# Shaping a nanobody against a methyltransferase domain

A tyrosine sits near the end of the target chain, just past an isoleucine and a pair of aspartates, at a site where short stretches of helix meet loops. The target is the methylated-DNA-[protein]-cysteine S-methyltransferase DNA binding domain-containing protein of a SAR202 cluster bacterium, and the binder is a nanobody. The structures and binding effects here are a prediction model's presumably reasonable estimates, and none has been measured.

Target: MINCANKLPNTFEKIYAVVSSIPLGLVMTYSQVALYSGVTNPRLVGNALFKLNENNRNIPWQRVVNSRGRISDRSQEQMKNQKNLLESEGVCFDENDRIDLDIYGV

Starting nanobody: QVQLQESGGGLVQAGGSLRLSCVASGRISDDTLMVWFRQAPGKERKFVAAIKGDRTDYAESVKGRFTISRDNAKNTVHLQMNSLKPEDTAVYYCHSADFFTGKSYWGKGTQVTVSS

The two are predicted to dock like this:
């Protein structure tokens, strides 16, 4: 049976461990989180972070951004919340709402 | 564990200059993000300047007046503050973040007071 067996709760725990290790003031891309988690599909990272509301986990999800240094498209409220959290952590956005990944990335 | 210690604060007249230093007890490298924040009385802590490797970033309010630099051999980051204004009055904090250790640290802060 080929199914989501490779997406066991252990896989999400690996993702959460990597995200939890991102220090205040730094960000990772979804692909970087996948790489450090030993996960081949970066979409699993998005799935794991989406599930955080259900898990009631205190994980610094705000520190994960896309490869363009932008907050991923979602509700305007969620995007503003993530931006506010990152700005309070000292992560700056330029006039195009991009984060300079050479400075704030890993 | 790493400790950060700021120095170089003090009282200065408007238009004057100060140079802040942040000395780390452990090694800092080109991969370490070093950030200066400041906090004025009754206000939130705000970003001032960041450096990682040879790349720098500045809050709009300090561009052209402040310069961040690093000396990895001495485990030190500096903030050269020129053309100081009363609104620059704050406690200045140094912050470091290093992904490879998974650690970040705050200094205890140094007071900068700019009199008119």
């Amino acid at each position: 049976m080929i199914n989501c067996a490779n997406k066991l709760p252990n896989t999400f725990e690996k993702i959460y461990a990597v995200v939890s290790s991102i220090p205040l003031g730094l960000v990772m891309t979804y692909s970087q989180v996948a790489l450090y988690s030993g996960v081949t599909n970066p979409r699993l990272v998005g799935n794991a972070l989406f599930k955080l509301n259900e898990n009631n986990r205190n994980i610094p999800w705000q520190r994960v951004v896309n490869s363009r240094g932008r907050i991923s498209d979602r509700s305007q409220e969620q995007m503003k919340n993530q931006k506010n959290l990152l700005e309070s952590e000292g992560v700056c956005f330029d006039e195009n709402d991009r984060i300079d990944l050479d400075i704030y990335g890993v | 564990q790493v400790q950060l210690q700021e120095s170089g604060g003090g009282l200065v007249q408007a238009g004057g200059s100060l140079r802040l230093s942040c000395v780390a007890s452990g090694r800092i490298s080109d991969d370490t993000l070093m950030v200066w924040f400041r906090q004025a009385p009754g206000k939130e802590r705000k970003f001032v300047a960041a450096i990682k490797g040879d790349r720098t970033d500045y809050a709009e309010s300090v561009k052209g007046r402040f310069t961040i630099s690093r000396d990895n051999a001495k485990n030190t980051v500096h903030l050269q503050m020129n053309s100081l204004k009363p609104e620059d009055t704050a406690v200045y904090y140094c912050h470091s973040a290093d992904f490879f250790t998974g650690k970040s640290y705050w200094g205890k802060g140094t007071q900068v007071t700019v009199s008119s």

Residues are numbered sequentially along each chain, without an antibody numbering scheme. Each round alters the baseline, meaning the best design so far, and every change is in the binder.

## Round 1: F99I

F99, in CDR3, rests against target M28, Y36 and V106. Judged against the baseline, the F99I variant's predicted hold on the target is far looser, and the change is dropped.

The model cannot place this variant with confidence. Isoleucine is hydrophobic too, but it is smaller and branches near the backbone, so it probably cannot cover the surface that a flat ring does.

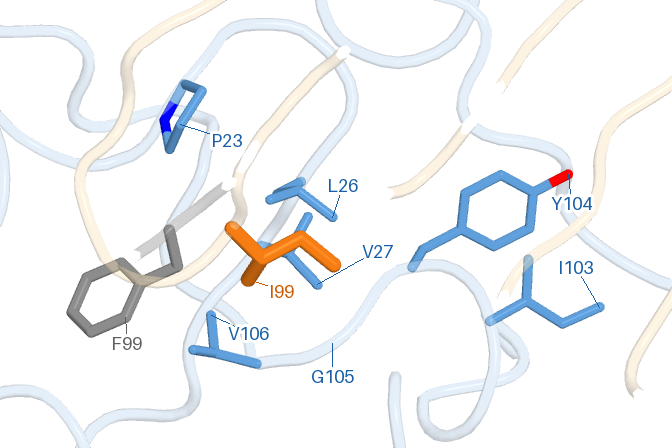
F99I is laid onto the earlier pose near target P23, L26 and V106, with the old side chain gray, the new one orange and target residues blue. The close-ups each come from a single predicted structure, whose polar contacts are dashed; some don't hold up in repeat predictions, and the text doesn't count them.

## Round 2: D57F and S104I

D57, in CDR2, hydrogen-bonds to target Y104, while the binder's S104, in CDR3, only grazes target P23 and L24. Per the model, D57F with S104I probably impairs recognition of the target severely. The baseline stays.

No reliable pose emerges. Each change replaces a polar group with a greasy one, and this round cannot tell us which is responsible.

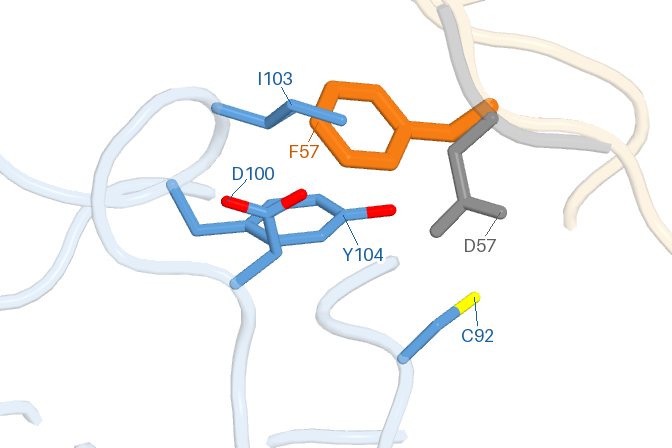
D57F is overlaid on the earlier pose beside target C92, D100, I103 and Y104.

## Round 3: R55D

R55, in CDR2, lies against target D102 and I103 and forms a salt bridge with D102. Incorporating R55D is expected to reduce affinity sharply, so arginine stays.

The predicted arrangement becomes uncertain. Reversing the charge presumably turns attraction to target D102 into repulsion.

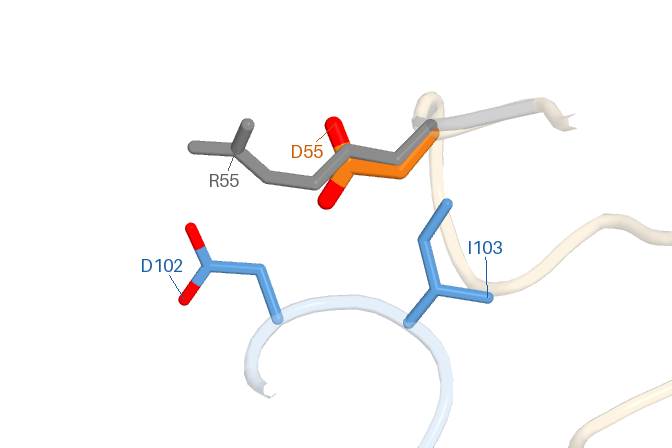
R55D is superimposed on the earlier pose next to target D102 and I103.

## Round 4: T56W and S104V

T56, in CDR2, brushes target I103, and the binder's S104 has only its light contact with target P23 and L24. Against the baseline, the T56W and S104V variant's computed grip is much weaker. Neither change is kept.

Again there is no trustworthy pose. Tryptophan may be too bulky, or valine may be unsuitable. This is the second failed pair with a branched hydrophobic residue at binder position 104, though neither pair isolates it.

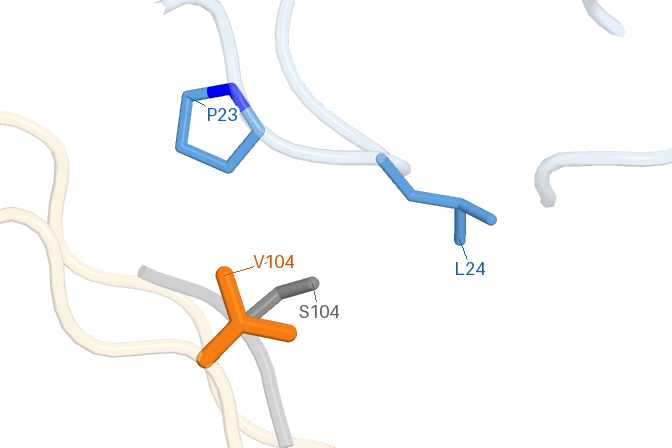
S104V is shown with target P23 and L24.

## Round 5: F99W

We return to F99 and its contacts with target M28, Y36 and V106. Per the model, F99W probably enhances recognition of the target, and it enters the baseline.

W99 keeps those partners and also reaches target S21. Together with round 1, this suggests that the patch rewards a broad aromatic surface, and that hydrophobicity alone is insufficient.

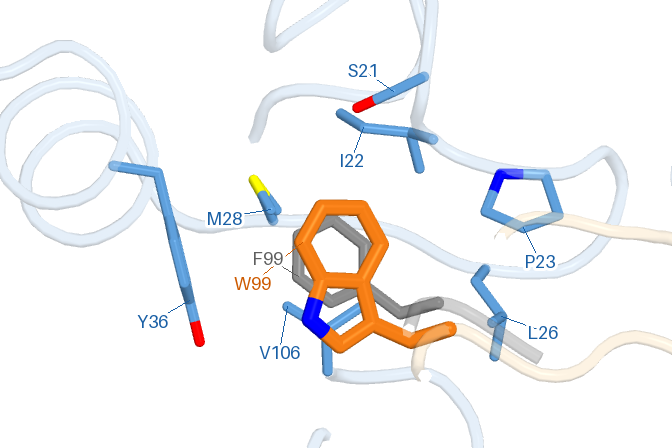
F99W is shown among target S21, P23, M28, Y36 and V106.

## Round 6: G102A

The binder's G102, in CDR3, makes only glancing contact with target S21 and P23. Incorporating G102A is predicted to boost affinity, so it joins W99 in the baseline.

The added methyl group brings A102 up against target S21. Alanine also restricts the backbone more than glycine does, which may help steady the loop.

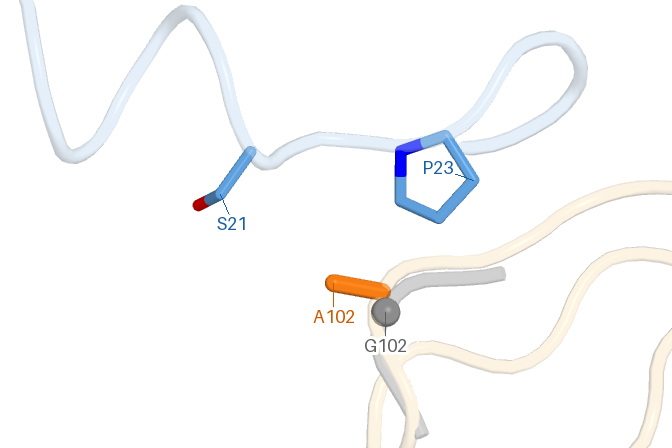
G102A is shown beside target S21 and P23.

## Round 7: L33Q and H95Y

L33, in CDR1, sits on target G25 and L26, and H95, in CDR3, sits on target L24. Judged against the baseline, the L33Q and H95Y variant's modelled hold is neither firmer nor looser. The pair is not carried forward.

Q33 hydrogen-bonds to the backbone of target G25, and Y95 to that of target L24, while they still lean on L26 and L24 respectively. Binder A97 gains target P23, but A102 loses target S21. New hydrogen bonds need not bring a net gain, perhaps because the groups involved must first give up their bonds to water.

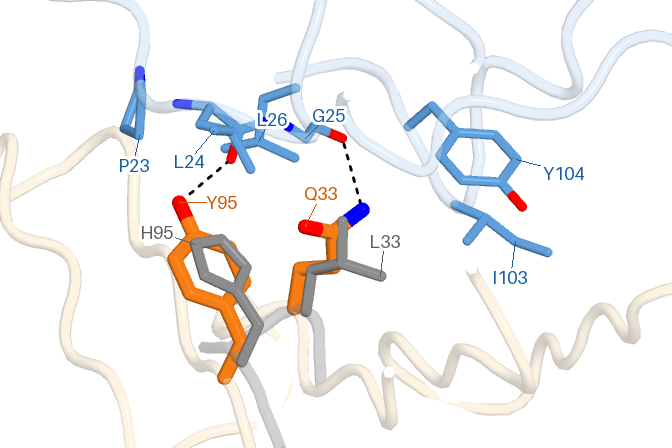
L33Q and H95Y are shown along target P23, L24, G25 and L26.

## Round 8: D57K

D57 contributes its hydrogen bond to target Y104. Per the model, D57K probably leaves recognition of the target about as it is, and the baseline keeps D57.

K57 trades that bond for a salt bridge with target D100 and lies along D100, I103 and Y104. Elsewhere, binder L33 meets target Y104 and binder W106 meets target L24. The contacts look richer, so they do not readily explain the tie.

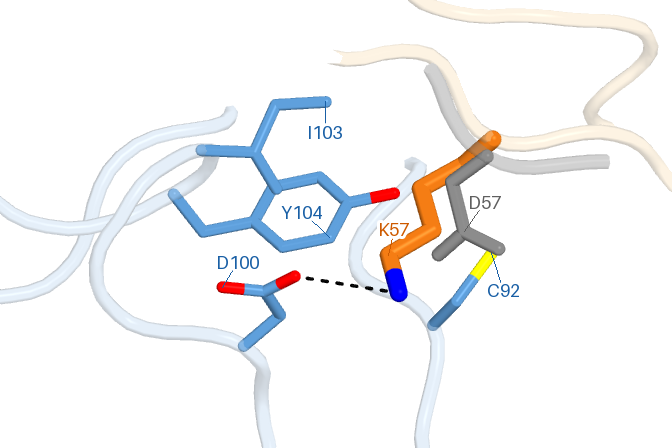
D57K is shown with target C92, D100, I103 and Y104.

## Round 9: R55K

R55 pairs its charge with target D102 and also touches I103. Incorporating R55K is not expected to alter affinity appreciably, so arginine remains.

K55 preserves the salt bridge and the packing. Set beside round 3, this suggests that positive charge matters more than the exact group carrying it.

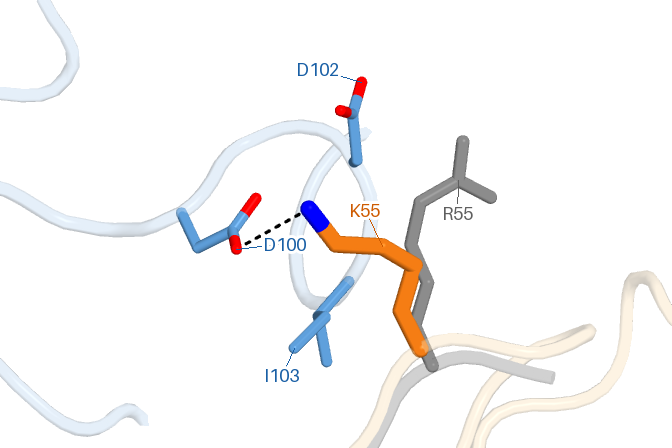
R55K is shown near target D100, D102 and I103.

## Round 10: D57K and S104D

The baseline still has D57 bonded to target Y104, and S104 skimming target P23 and L24. By comparison, the D57K and S104D variant's predicted hold is firmer. Both changes are carried forward.

K57 forms a salt bridge with target D100 and rests on I103, while binder D104 settles against target L24. Binder L33 picks up target Y104, and W99 picks up target P23. Since D57K alone tied with the same baseline, S104D appears to make the difference, though it may need K57 to do so. Aspartate against leucine is no obvious chemical match, so the benefit may be indirect, perhaps through the shape of CDR3.

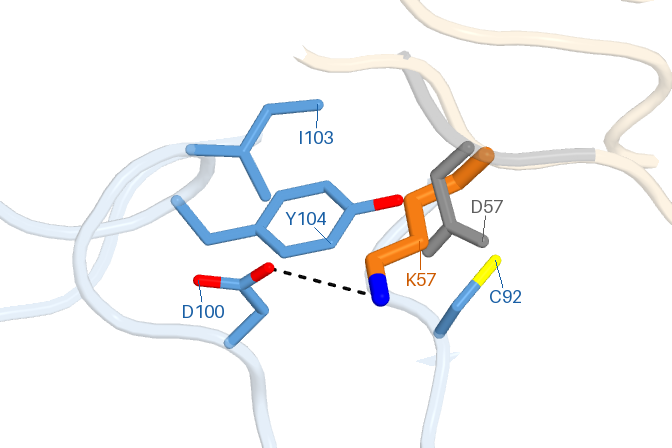
D57K is shown among target C92, D100, I103 and Y104.

## Round 11: R55Y

In the current baseline, R55 forms salt bridges with target D100 and D102 and lies against I103. Per the model, R55Y probably impairs recognition of the target greatly, and it is discarded.

Y55 still touches target I103 and hydrogen-bonds to Y104, but has no charge for the aspartates. Its neighbours adjust: binder K52 moves its backbone hydrogen bond from target G105 to D102, and K57 packs against target C92 instead of D100. Binder L33 also loses target L26. Lost charge is the likeliest cause, since aspartate fails here too while lysine is tolerated.

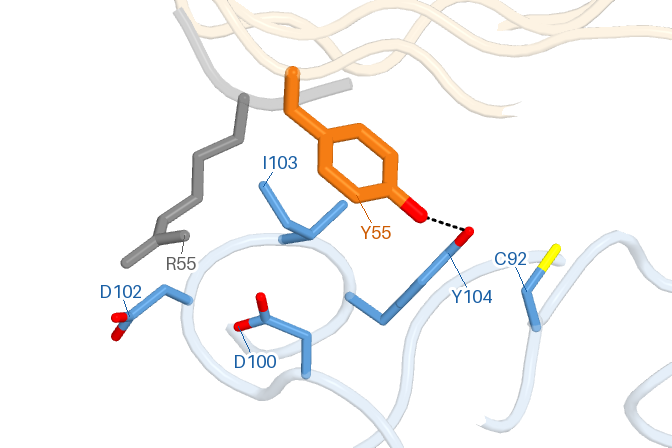
R55Y is shown with target D100, D102, I103 and Y104.

## Round 12: K103S

K103, in CDR3, is only just in contact with target P23. Incorporating K103S should, by the prediction, leave affinity essentially unaltered. The baseline keeps lysine.

S103 is equally peripheral, and W99 slips away from target P23 at no evident cost. The lysine side chain probably contributes little.

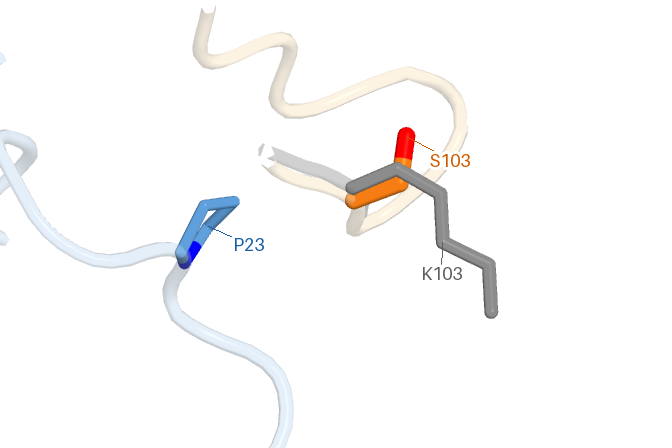
K103S is shown next to target P23.

## Round 13: D104I

The binder's D104 leans on target L24. Judged against the baseline, the D104I variant's computed hold is far looser, so aspartate stays.

The model finds no dependable pose, although isoleucine might seem a natural partner for leucine. This single change supports the suspicion raised in rounds 2 and 4. Serine and aspartate are accommodated, whereas a hydrophobic side chain branched near the backbone may distort the loop.

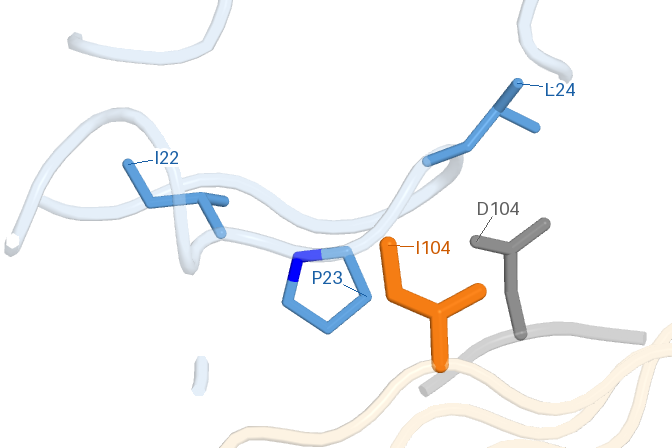
D104I is shown beside target I22, P23 and L24.

## Round 14: A50F and W99L

A50, in CDR2, grazes target Y104. W99 now spreads across target S21, I22, P23, M28, Y36 and V106, with a hydrogen bond to Y36. Per the model, A50F with W99L probably damages recognition of the target badly. Neither is retained.

The variant's placement is unresolved. Losing the aromatic ring at binder position 99 echoes round 1, but phenylalanine at position 50 could also crowd the interface.

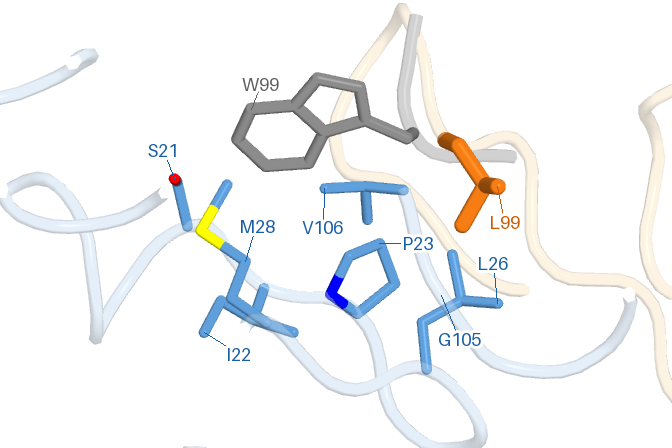
W99L is overlaid on the earlier pose among target S21, I22, P23, M28 and V106.

## Round 15: R55K

This change is now tested with K57 nearby and with R55 bridging to target D100 and D102. Incorporating R55K is predicted to make little difference to affinity, and the baseline stands.

K55 keeps the salt bridge to target D102 and the contact with I103, but gives up the bridge to D100. That link seems dispensable, perhaps because binder K57 already pairs with D100.

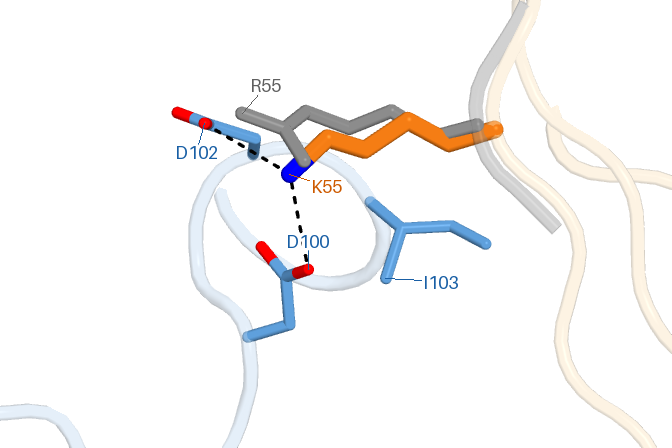
R55K is shown facing target D100, D102 and I103.

## Round 16: L33Y and A97L

L33 rests on target L26 and Y104, and A97, in CDR3, also rests on L26. Relative to the baseline, the L33Y and A97L variant's predicted grip is much weaker. The pair is set aside.

No convincing pose is found. Enlarging two side chains that meet the same target leucine plausibly overfills the space, although either change might be enough alone.

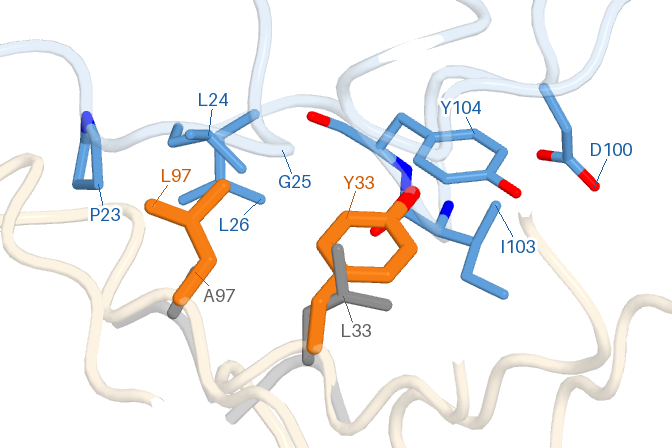
L33Y and A97L are superimposed on the earlier pose near target L24, G25, L26 and Y104.

## What this target wants from a binder

The best design is the baseline from round 10, carrying D57K, F99W, G102A and S104D. It has a confidently modelled interface and is predicted to bind far better than the starting nanobody.

Final nanobody: QVQLQESGGGLVQAGGSLRLSCVASGRISDDTLMVWFRQAPGKERKFVAAIKGDRTKYAESVKGRFTISRDNAKNTVHLQMNSLKPEDTAVYYCHSADWFTAKDYWGKGTQVTVSS

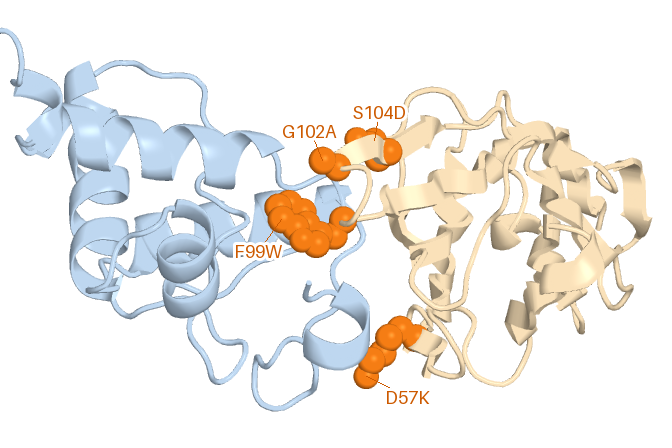
The whole final complex is shown with the target pale blue, the binder pale orange and the side chains that differ from the start as orange spheres.

The predictions favor a large aromatic residue at binder position 99, with tryptophan the best tried, covering target S21 to P23, M28, Y36 and V106. They also favor arginine or lysine at position 55, facing target D102. In CDR3, alanine is preferred to glycine at 102, and aspartate at 104 does well alongside K57, which pairs with target D100. Position 103 accepts lysine or serine.

Binder L33, H95, A97 and D104 support the interface around target L24 and L26. Binder K52 contacts target I103 and the G105 backbone, while framework F37 and F47 cover target E89, G90 and C92. These last three binder residues are never varied, so their preferences remain unknown.

The predictions argue against removing the positive charge at binder position 55, losing the aromatic ring at 99, or placing a branched hydrophobic residue at 104. Added bulk at 50, 56, 57 or the 33 and 97 pair also deserves caution, though that evidence comes only from combined changes.